# Mutating an antibody Fv against an SRPBCC family protein

The target was an SRPBCC family protein from Actinomycetota.

Target sequence: MPRRVHVRGATSAPPDAVHALLVDVSTWSVWGPWVSAVLESTDPSGGGGAGAVRRLESRAFGRTVVSREEVLEVLPGRGITYGLLSGLPLRDYRGVVTVEPDGRGGSTITWSSTFEPRVRGTGWFYRAVLQKFVTDLVPALGRAAAGSTMSA

Starting Fv, numbered sequentially along each chain: VH: QVQLQESGPGLVKPSETLSLTCTVSGGSNGFYSDSWIRQPPGKGLEWIGYIFNIGSTDYNPSLKSRVTISVDTAKNQFSLNLNSVTAADTAVYYCARWEITSFFTDGPTPGFDVWGQGTPVTVSS VL: DIVMTQSPLSLPVTPGEPASMSCRSSQSLLFGEDDNDLDWYLQKPGQSPQLLIYLASNRASGVSDRFSGSGSGTNFTLKISRVEAEDVGVYYCMQDRDDSPTFGPGTKVDIK

Here is the predicted structure of the unmutated complex.
Amino acid sequence: MPRRVHVRGATSAPPDAVHALLVDVSTWSVWGPWVSAVLESTDPSGGGGAGAVRRLESRAFGRTVVSREEVLEVLPGRGITYGLLSGLPLRDYRGVVTVEPDGRGGSTITWSSTFEPRVRGTGWFYRAVLQKFVTDLVPALGRAAAGSTMSA
Amino acid sequence: QVQLQESGPGLVKPSETLSLTCTVSGGSNGFYSDSWIRQPPGKGLEWIGYIFNIGSTDYNPSLKSRVTISVDTAKNQFSLNLNSVTAADTAVYYCARWEITSFFTDGPTPGFDVWGQGTPVTVSS
Amino acid sequence: DIVMTQSPLSLPVTPGEPASMSCRSSQSLLFGEDDNDLDWYLQKPGQSPQLLIYLASNRASGVSDRFSGSGSGTNFTLKISRVEAEDVGVYYCMQDRDDSPTFGPGTKVDIK
């Protein structure tokens, strides 16, 4: 049975500002909880779009967790989809981040994922951990995007 | 090795809260879930809920509104509270452990491989 | 919830002879490519359940090789190659595929 994580949040930042932070993985260790976030390999045009692989490093459960993610699709001005290549004992992981205008100059961010556990009996655990993790990510992204529109 | 032992009152009045404790002896360095499972007289087994040693709970949807499972790590105990009991809650209550030996690697995990002896609970006025 | 059914509900047996019982789930228990999230438990008279078989076909530690499990998807079988007197009790299958474990109603094994 696939497990699901789904988080929504609001920001005063316009969609393009939120999208810019999402597609630039180097910002993720600045606004997000990652210790390191780098582009491990590029997309065919030399950037971080579809086909690029990102290496993300975080602390969890007293351990360093290194995950590798592939960008599957860049939603024009409106977010990304991505898959997990390694790092957690999960299969069929698909992440979707969408950014929609809120009609007031800001944005609604929706961050969701589906996956299956690789080890039986752990699906509810990874769902709980990832739900908490993403619950913290969405406001952090929104705040960072709002800060960057002030400087832009 | 890990041993589990249930304790608590054998008789509870209708509408009151059933409170049971499972005492754990022996140890595990890994991850595990601890469950409450019950068996009404002459009937089969019903899972009530889990608690993991790293903090989360999950409950049987049919019981979720009435059940709380908690842990006291200082005493090596976990507990069941079942609110608003009726005669349908009369059962033998078991605690059981599921070891998660392959948390960060692929590998088989046995099911509920350690059980307490069970404690009978009657709901009656 | 995934509904588990078992047949027969009562299985009279003769010591020394083989025995077989089945378990059926309302949904596929297939997990990953080849595993099935189906366990078998034995509850002997007056005792707690004990794990016999996990992931459809793996014997738990200390379980006699007289016990074997098989099946995939929605249909599963537990076999005892030669019944012994201590095999008397109720055999339950259980699934944990959907995060809410459910047990079958049991097959009661008794000596004829």

However plausible they seem, the structures and binding effects described here were computed, not measured.

## VH phenylalanine 52 to tyrosine

Mutating VH phenylalanine 52 to tyrosine left predicted affinity about the same. The mutation added a hydroxyl to a ring in CDR-H2, but neither version of the Fv could be placed reliably on the target, so there were no contacts to interpret. The starting design remained the parent sequence.

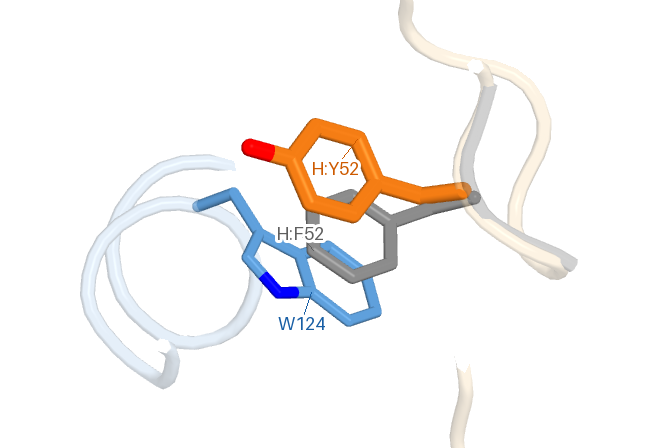
VH phenylalanine 52 to tyrosine near target Trp124, with the old binder overlaid on the new pose, the old side chain gray, the new one orange and the target blue. Only one of the repeated predictions is pictured each time, with dashes for its possible hydrogen bonds; only those that persist from model to model count as bonds in the text.

## VL aspartate 96 to methionine

Changing VL aspartate 96 to methionine was predicted to strengthen binding. The Fv now had a credible placement, with this CDR-L3 methionine resting against Gly121 in a target loop. Glycine leaves its backbone exposed, and a flexible, nonpolar side chain can probably cover that surface more easily than a carboxylate, which is costly to strip of water. This candidate became the parent sequence.

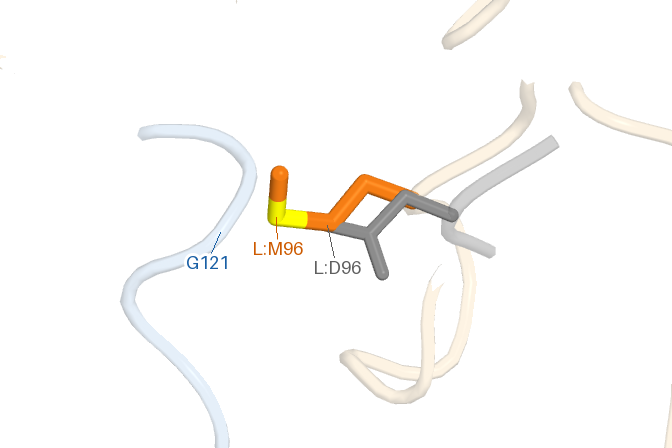
VL aspartate 96 to methionine beside target Gly121.

## VL phenylalanine 31 to arginine

The candidate with VL phenylalanine 31 mutated to arginine ranked worse. In CDR-L1, the phenylalanine had lain against target Arg118 and Arg120; without it, the binding pose became uncertain again. Aromatic rings pair well with arginine side chains, so the mutation probably traded useful packing for charge repulsion. Phe31 was kept.

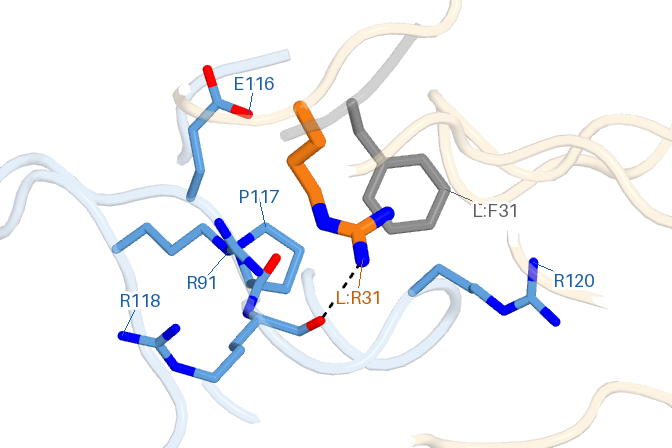
VL phenylalanine 31 to arginine, with target Arg91, Glu116, Pro117, Arg118 and Arg120.

## VH aspartate 58 to tyrosine and phenylalanine 103 to leucine

Predicted affinity was higher with VH aspartate 58 changed to tyrosine and VH phenylalanine 103 to leucine. Like the aspartate, Tyr58 in CDR-H2 touched Trp124 on a target helix, but its ring was plausibly a better partner for tryptophan. Leu103 in CDR-H3 gave up packing against target Thr122 and Tyr126, while keeping the Phe125 contact and a backbone hydrogen bond to Tyr126.

Nearby, VH Tyr50 and VL Asp99 gained hydrogen bonds to the target backbone at Gly121 and Gly123, respectively. Both mutations were carried forward, their separate contributions unknown.

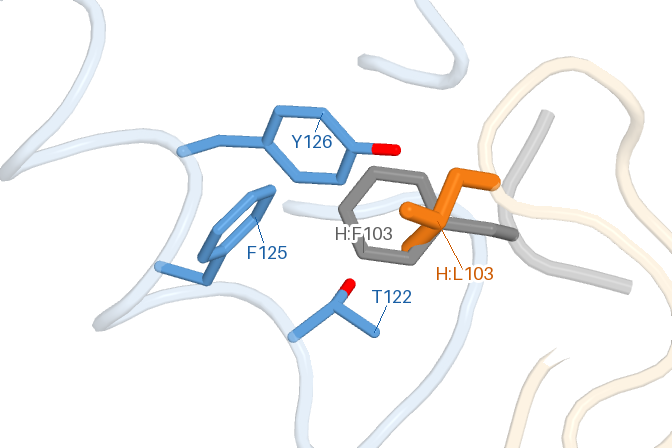
VH phenylalanine 103 to leucine, with target Thr122, Phe125 and Tyr126.

## VH leucine 103 to isoleucine

Mutating VH leucine 103 to isoleucine was expected to hurt binding. Isoleucine preserved leucine's contacts and even reached target Phe61, but VH Tyr50 and Ser56 lost their hold on target Trp124. Unlike leucine and phenylalanine, isoleucine branches right beside the backbone, which may have shifted how the Fv sat on the helix. Leucine stayed.

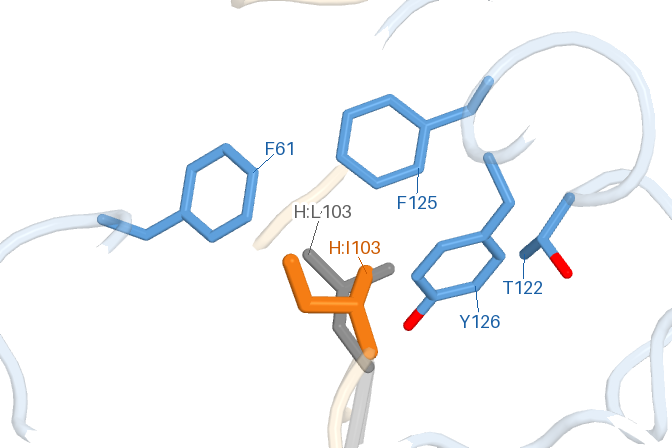
VH leucine 103 to isoleucine, with target Phe61, Thr122, Phe125 and Tyr126.

## VH tyrosine 58 to asparagine and VL arginine 97 to lysine

With VH tyrosine 58 changed to asparagine and VL arginine 97 to lysine, the Fv was predicted to bind worse. Asn58 only grazed target Trp124, and VH Tyr50 lost its contacts with Trp124 and Gly121. In CDR-L3, Arg97 had packed against target Met1 and formed a salt bridge with Glu116, despite lying near Arg3. Lysine kept the charge but made no lasting contact. Either mutation could have been responsible, and both were discarded.

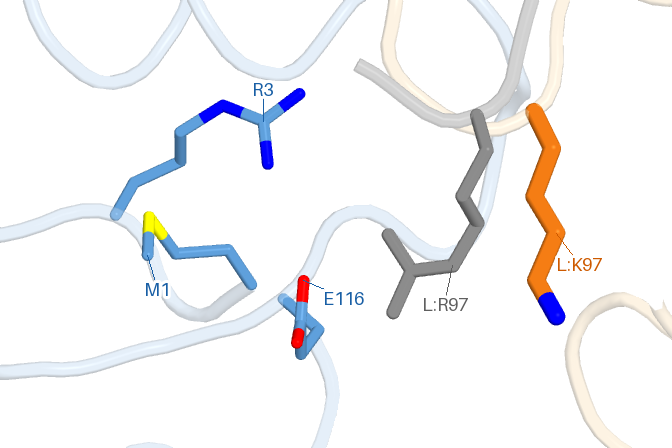
VL arginine 97 to lysine, with target Met1, Arg3 and Glu116.

## VH serine 33 to phenylalanine and tryptophan 98 to tyrosine

Two VH mutations, serine 33 to phenylalanine and tryptophan 98 to tyrosine, together ranked better. Ser33 in CDR-H1 had made no consistent contact, whereas phenylalanine reached target Gly121, Thr122 and Trp124, apparently filling unused space. Tyr98 in CDR-H3 still packed against target Arg120 and added a hydrogen bond to its backbone.

VL Met96 also met Arg120. These gains seemed to outweigh the loss of hydrogen bonds from VH Tyr50, and the pair entered the parent sequence.

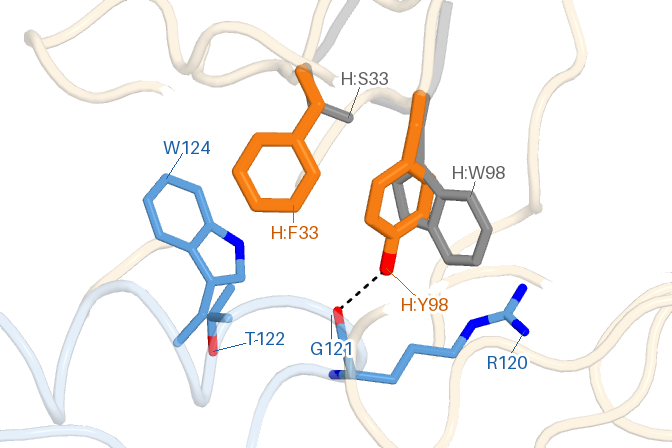
VH serine 33 to phenylalanine and tryptophan 98 to tyrosine, with target Arg120, Gly121, Thr122 and Trp124.

## VH glycine 107 to glutamate

Changing VH glycine 107 to glutamate was expected to help binding. Neither residue made a stable contact with the target, but other parts of CDR-H3 did: Leu103 gained target Pro89, Phe104 gained Gly87, and Thr109 formed a hydrogen bond to Arg120. VL Phe31 meanwhile slipped off target Arg118. The benefit was probably indirect, arising from a restrained loop or a charge complementary to this arginine-rich surface. Glu107 was retained.

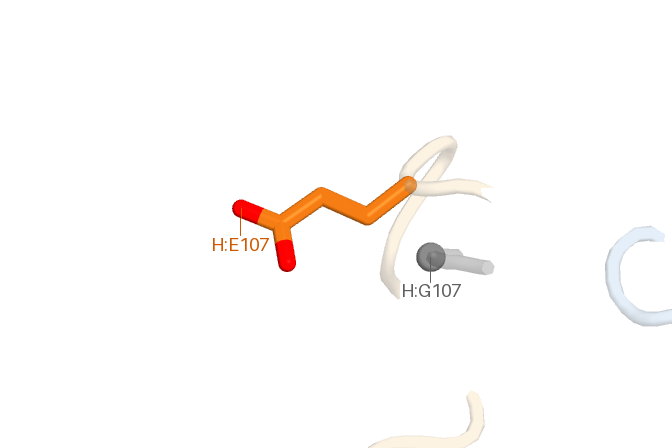
VH glycine 107 to glutamate, with no target residue close enough to be drawn.

## VL aspartate 98 to glutamate

Predicted affinity was lower after VL aspartate 98 was mutated to glutamate. Both CDR-L3 residues merely brushed target Met1 and Arg3, so their own contacts did not explain the result. Elsewhere, VL Ile2 and Gln27 lost target Met1, and VL Met96 lost Arg120, suggesting that the longer side chain disturbed its neighbors. The parent sequence was unchanged.

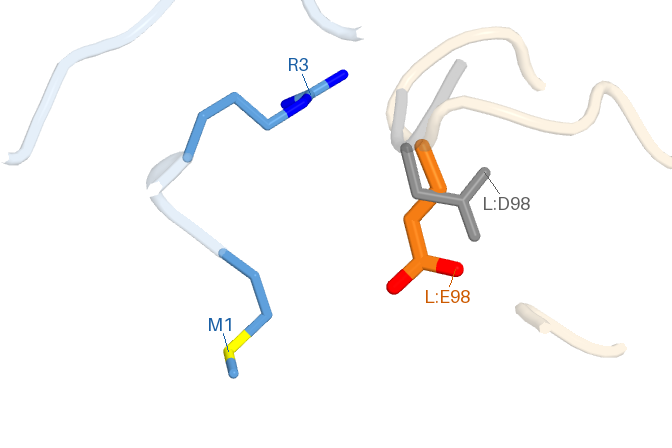
VL aspartate 98 to glutamate near target Met1 and Arg3.

## VH isoleucine 54 to threonine, serine 56 to isoleucine, tyrosine 98 to arginine and aspartate 106 to proline

This candidate combined VH isoleucine 54 to threonine, serine 56 to isoleucine, tyrosine 98 to arginine and aspartate 106 to proline, and was predicted to bind better. In CDR-H2, position 54 moved from target Phe125 to Phe61, while Ile56 covered Phe125 as well as the Trp124 that serine had touched. VH Phe52 and Leu103 also reached Phe61, extending the nonpolar contact.

In CDR-H3, Arg98 hydrogen-bonded to the backbone of target Arg120 and Gly121, despite approaching Arg120's positive charge. Pro106 replaced salt bridges to target Arg91 and Arg118 with packing against Pro89 and Arg118. Broader packing and backbone bonding may have offset those electrostatic costs, although no mutation could be credited alone. All four were carried forward.

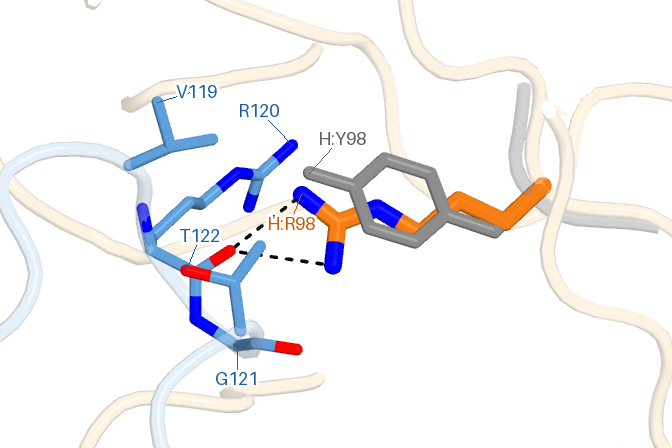
VH tyrosine 98 to arginine, with target Val119, Arg120, Gly121 and Thr122 and the old binder overlaid on the new pose.

## VH phenylalanine 31 to leucine, phenylalanine 33 to leucine and glycine 111 to arginine, with VL tyrosine 54 to phenylalanine

Mutating VH phenylalanine 31 to leucine, phenylalanine 33 to leucine and glycine 111 to arginine, along with VL tyrosine 54 to phenylalanine, was predicted to weaken binding greatly. In CDR-H1, Leu31 lost target Arg63, and Leu33 kept Trp124 but lost Phe125. VH Arg111 made no steady contact, though it added positive charge where glycine had skimmed target Arg120. VL framework position 54 stayed at the fringe of Arg120.

VH Phe52 also lost target Phe61, and VH Arg98 lost its bond to Gly121. Thinner aromatic packing and charge repulsion were both plausible causes. None of these mutations was kept.

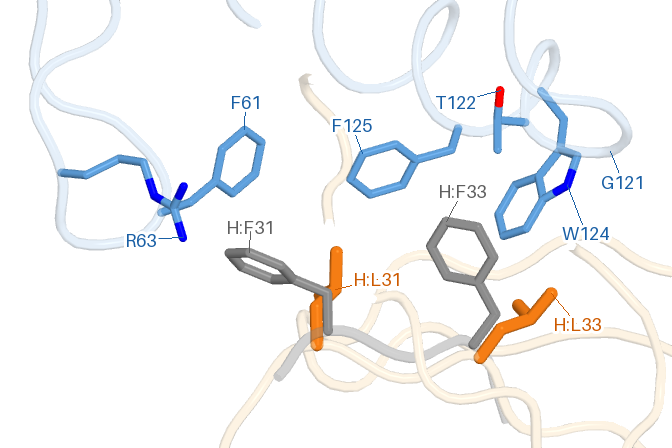
VH phenylalanines 31 and 33 to leucine, with target Phe61, Arg63, Trp124 and Phe125.

## VL leucine 55 to glutamate and aspartate 99 to arginine

The Fv ranked far worse with VL leucine 55 changed to glutamate and VL aspartate 99 to arginine. Glu55 in CDR-L2 looked reasonable, keeping the packing against target Arg120 and adding a salt bridge. Asp99 in CDR-L3, however, had formed a salt bridge with target Arg3, packed against Gly123 and Trp124, and hydrogen-bonded to their backbone.

A short carboxylate suits the free backbone NH groups at the start of a helix. Arginine lost all of this and placed a like charge near Arg3, making it the likelier cause, though it was not tested alone. Both mutations were dropped.

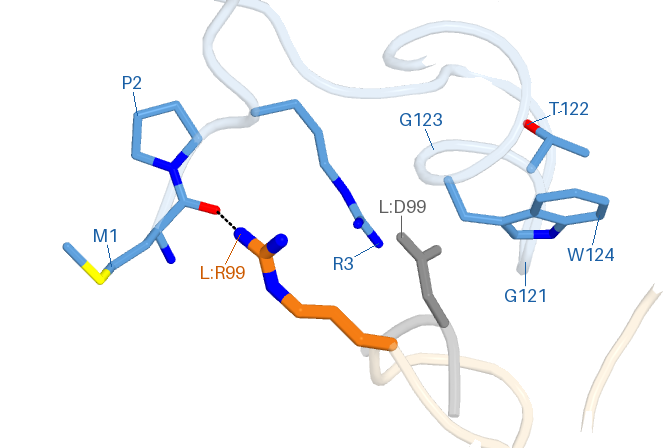
VL aspartate 99 to arginine, with target Arg3, Gly123 and Trp124.

## VH phenylalanine 52 to leucine and threonine 57 to valine

Together, VH phenylalanine 52 to leucine and threonine 57 to valine were expected to hurt binding. The Phe52 ring had spanned target Phe61 and Phe125, whereas leucine reached only Phe125. Position 57, also in CDR-H2, hardly met target Trp124 in either form. The lost ring was the more apparent explanation, although valine could have affected the loop. The parent sequence stood.

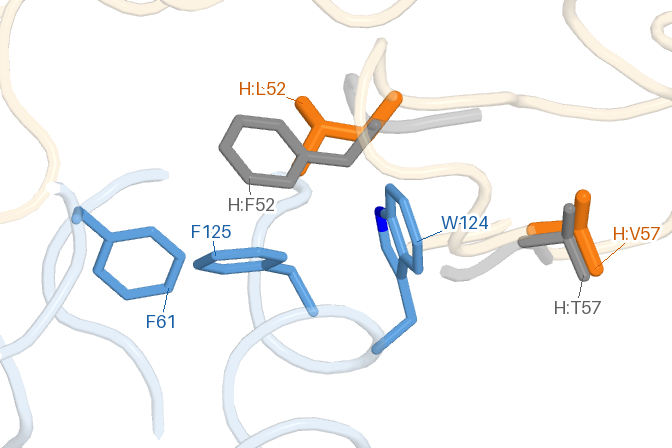
VH phenylalanine 52 to leucine and threonine 57 to valine, with target Phe61, Trp124 and Phe125.

## VH phenylalanine 31 to glycine

Changing VH phenylalanine 31 to glycine made little difference to predicted affinity. Its contact with target Arg63 vanished and VH Pro106 lost Pro89, while VH Ile56 gained Ala128 and VH Phe104 gained Leu88. The ring therefore seemed dispensable, suggesting that the large drop in the Leu31 candidate came mainly from its other mutations. The parent sequence kept Phe31.

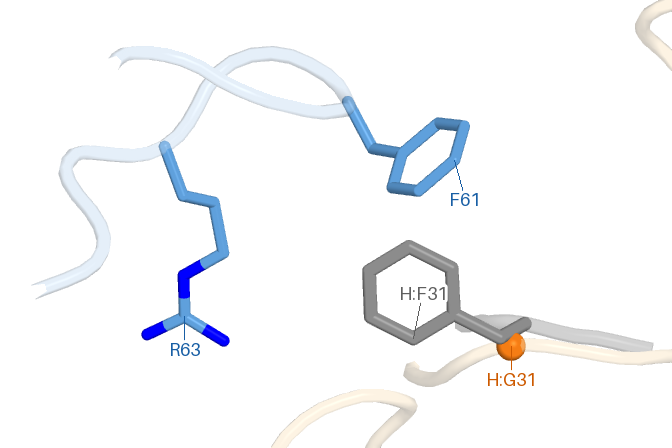
VH phenylalanine 31 to glycine, with target Phe61 and Arg63.

## The resulting design and what the target wants

The best candidate was the one that introduced VH Thr54, Ile56, Arg98 and Pro106. It also inherited VH Phe33, Tyr58, Leu103 and Glu107 and VL Met96. It ranked far better than the start and had a confidently modelled interface.

Final Fv: VH: QVQLQESGPGLVKPSETLSLTCTVSGGSNGFYFDSWIRQPPGKGLEWIGYIFNTGITYYNPSLKSRVTISVDTAKNQFSLNLNSVTAADTAVYYCARREITSLFTPEPTPGFDVWGQGTPVTVSS VL: DIVMTQSPLSLPVTPGEPASMSCRSSQSLLFGEDDNDLDWYLQKPGQSPQLLIYLASNRASGVSDRFSGSGSGTNFTLKISRVEAEDVGVYYCMQMRDDSPTFGPGTKVDIK

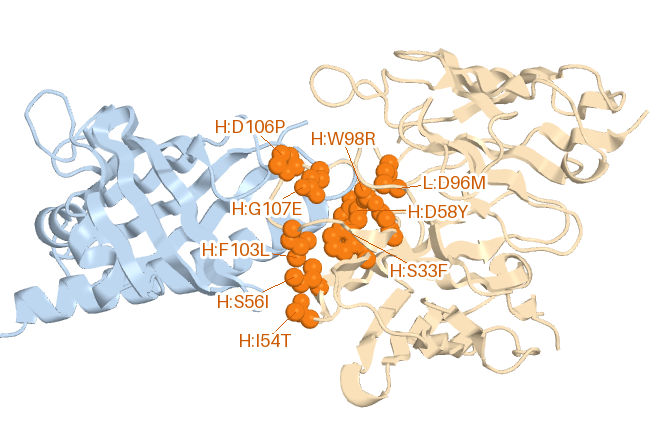
The final complex, with the target pale blue, the binder pale orange and side chains that differ from the start as orange spheres.

The predictions favored nonpolar coverage of target Phe61, Trp124 and Phe125. This came from aromatic rings at VH 33, 50, 52, 58 and 104, with isoleucine at VH 56 and leucine at VH 103, although much of the evidence involved combined mutations.

On the target loop from Pro117 to Gly121, they favored packing from VL Phe31 and Met96 and backbone hydrogen bonds from VH Arg98. VL Asp37 and Asp39 supplied salt bridges to target Arg120, while VL Asp99 paired with Arg3 and the start of the helix. Away from direct contact, glutamate was preferred to glycine at VH 107.

The predictions argued against arginine at VL 31 and probably VL 99, and against smaller side chains at VH 33, 52 and 58. Even conservative changes, such as isoleucine at VH 103 or glutamate at VL 98, were disfavored, apparently because they unsettled contacts made by other residues.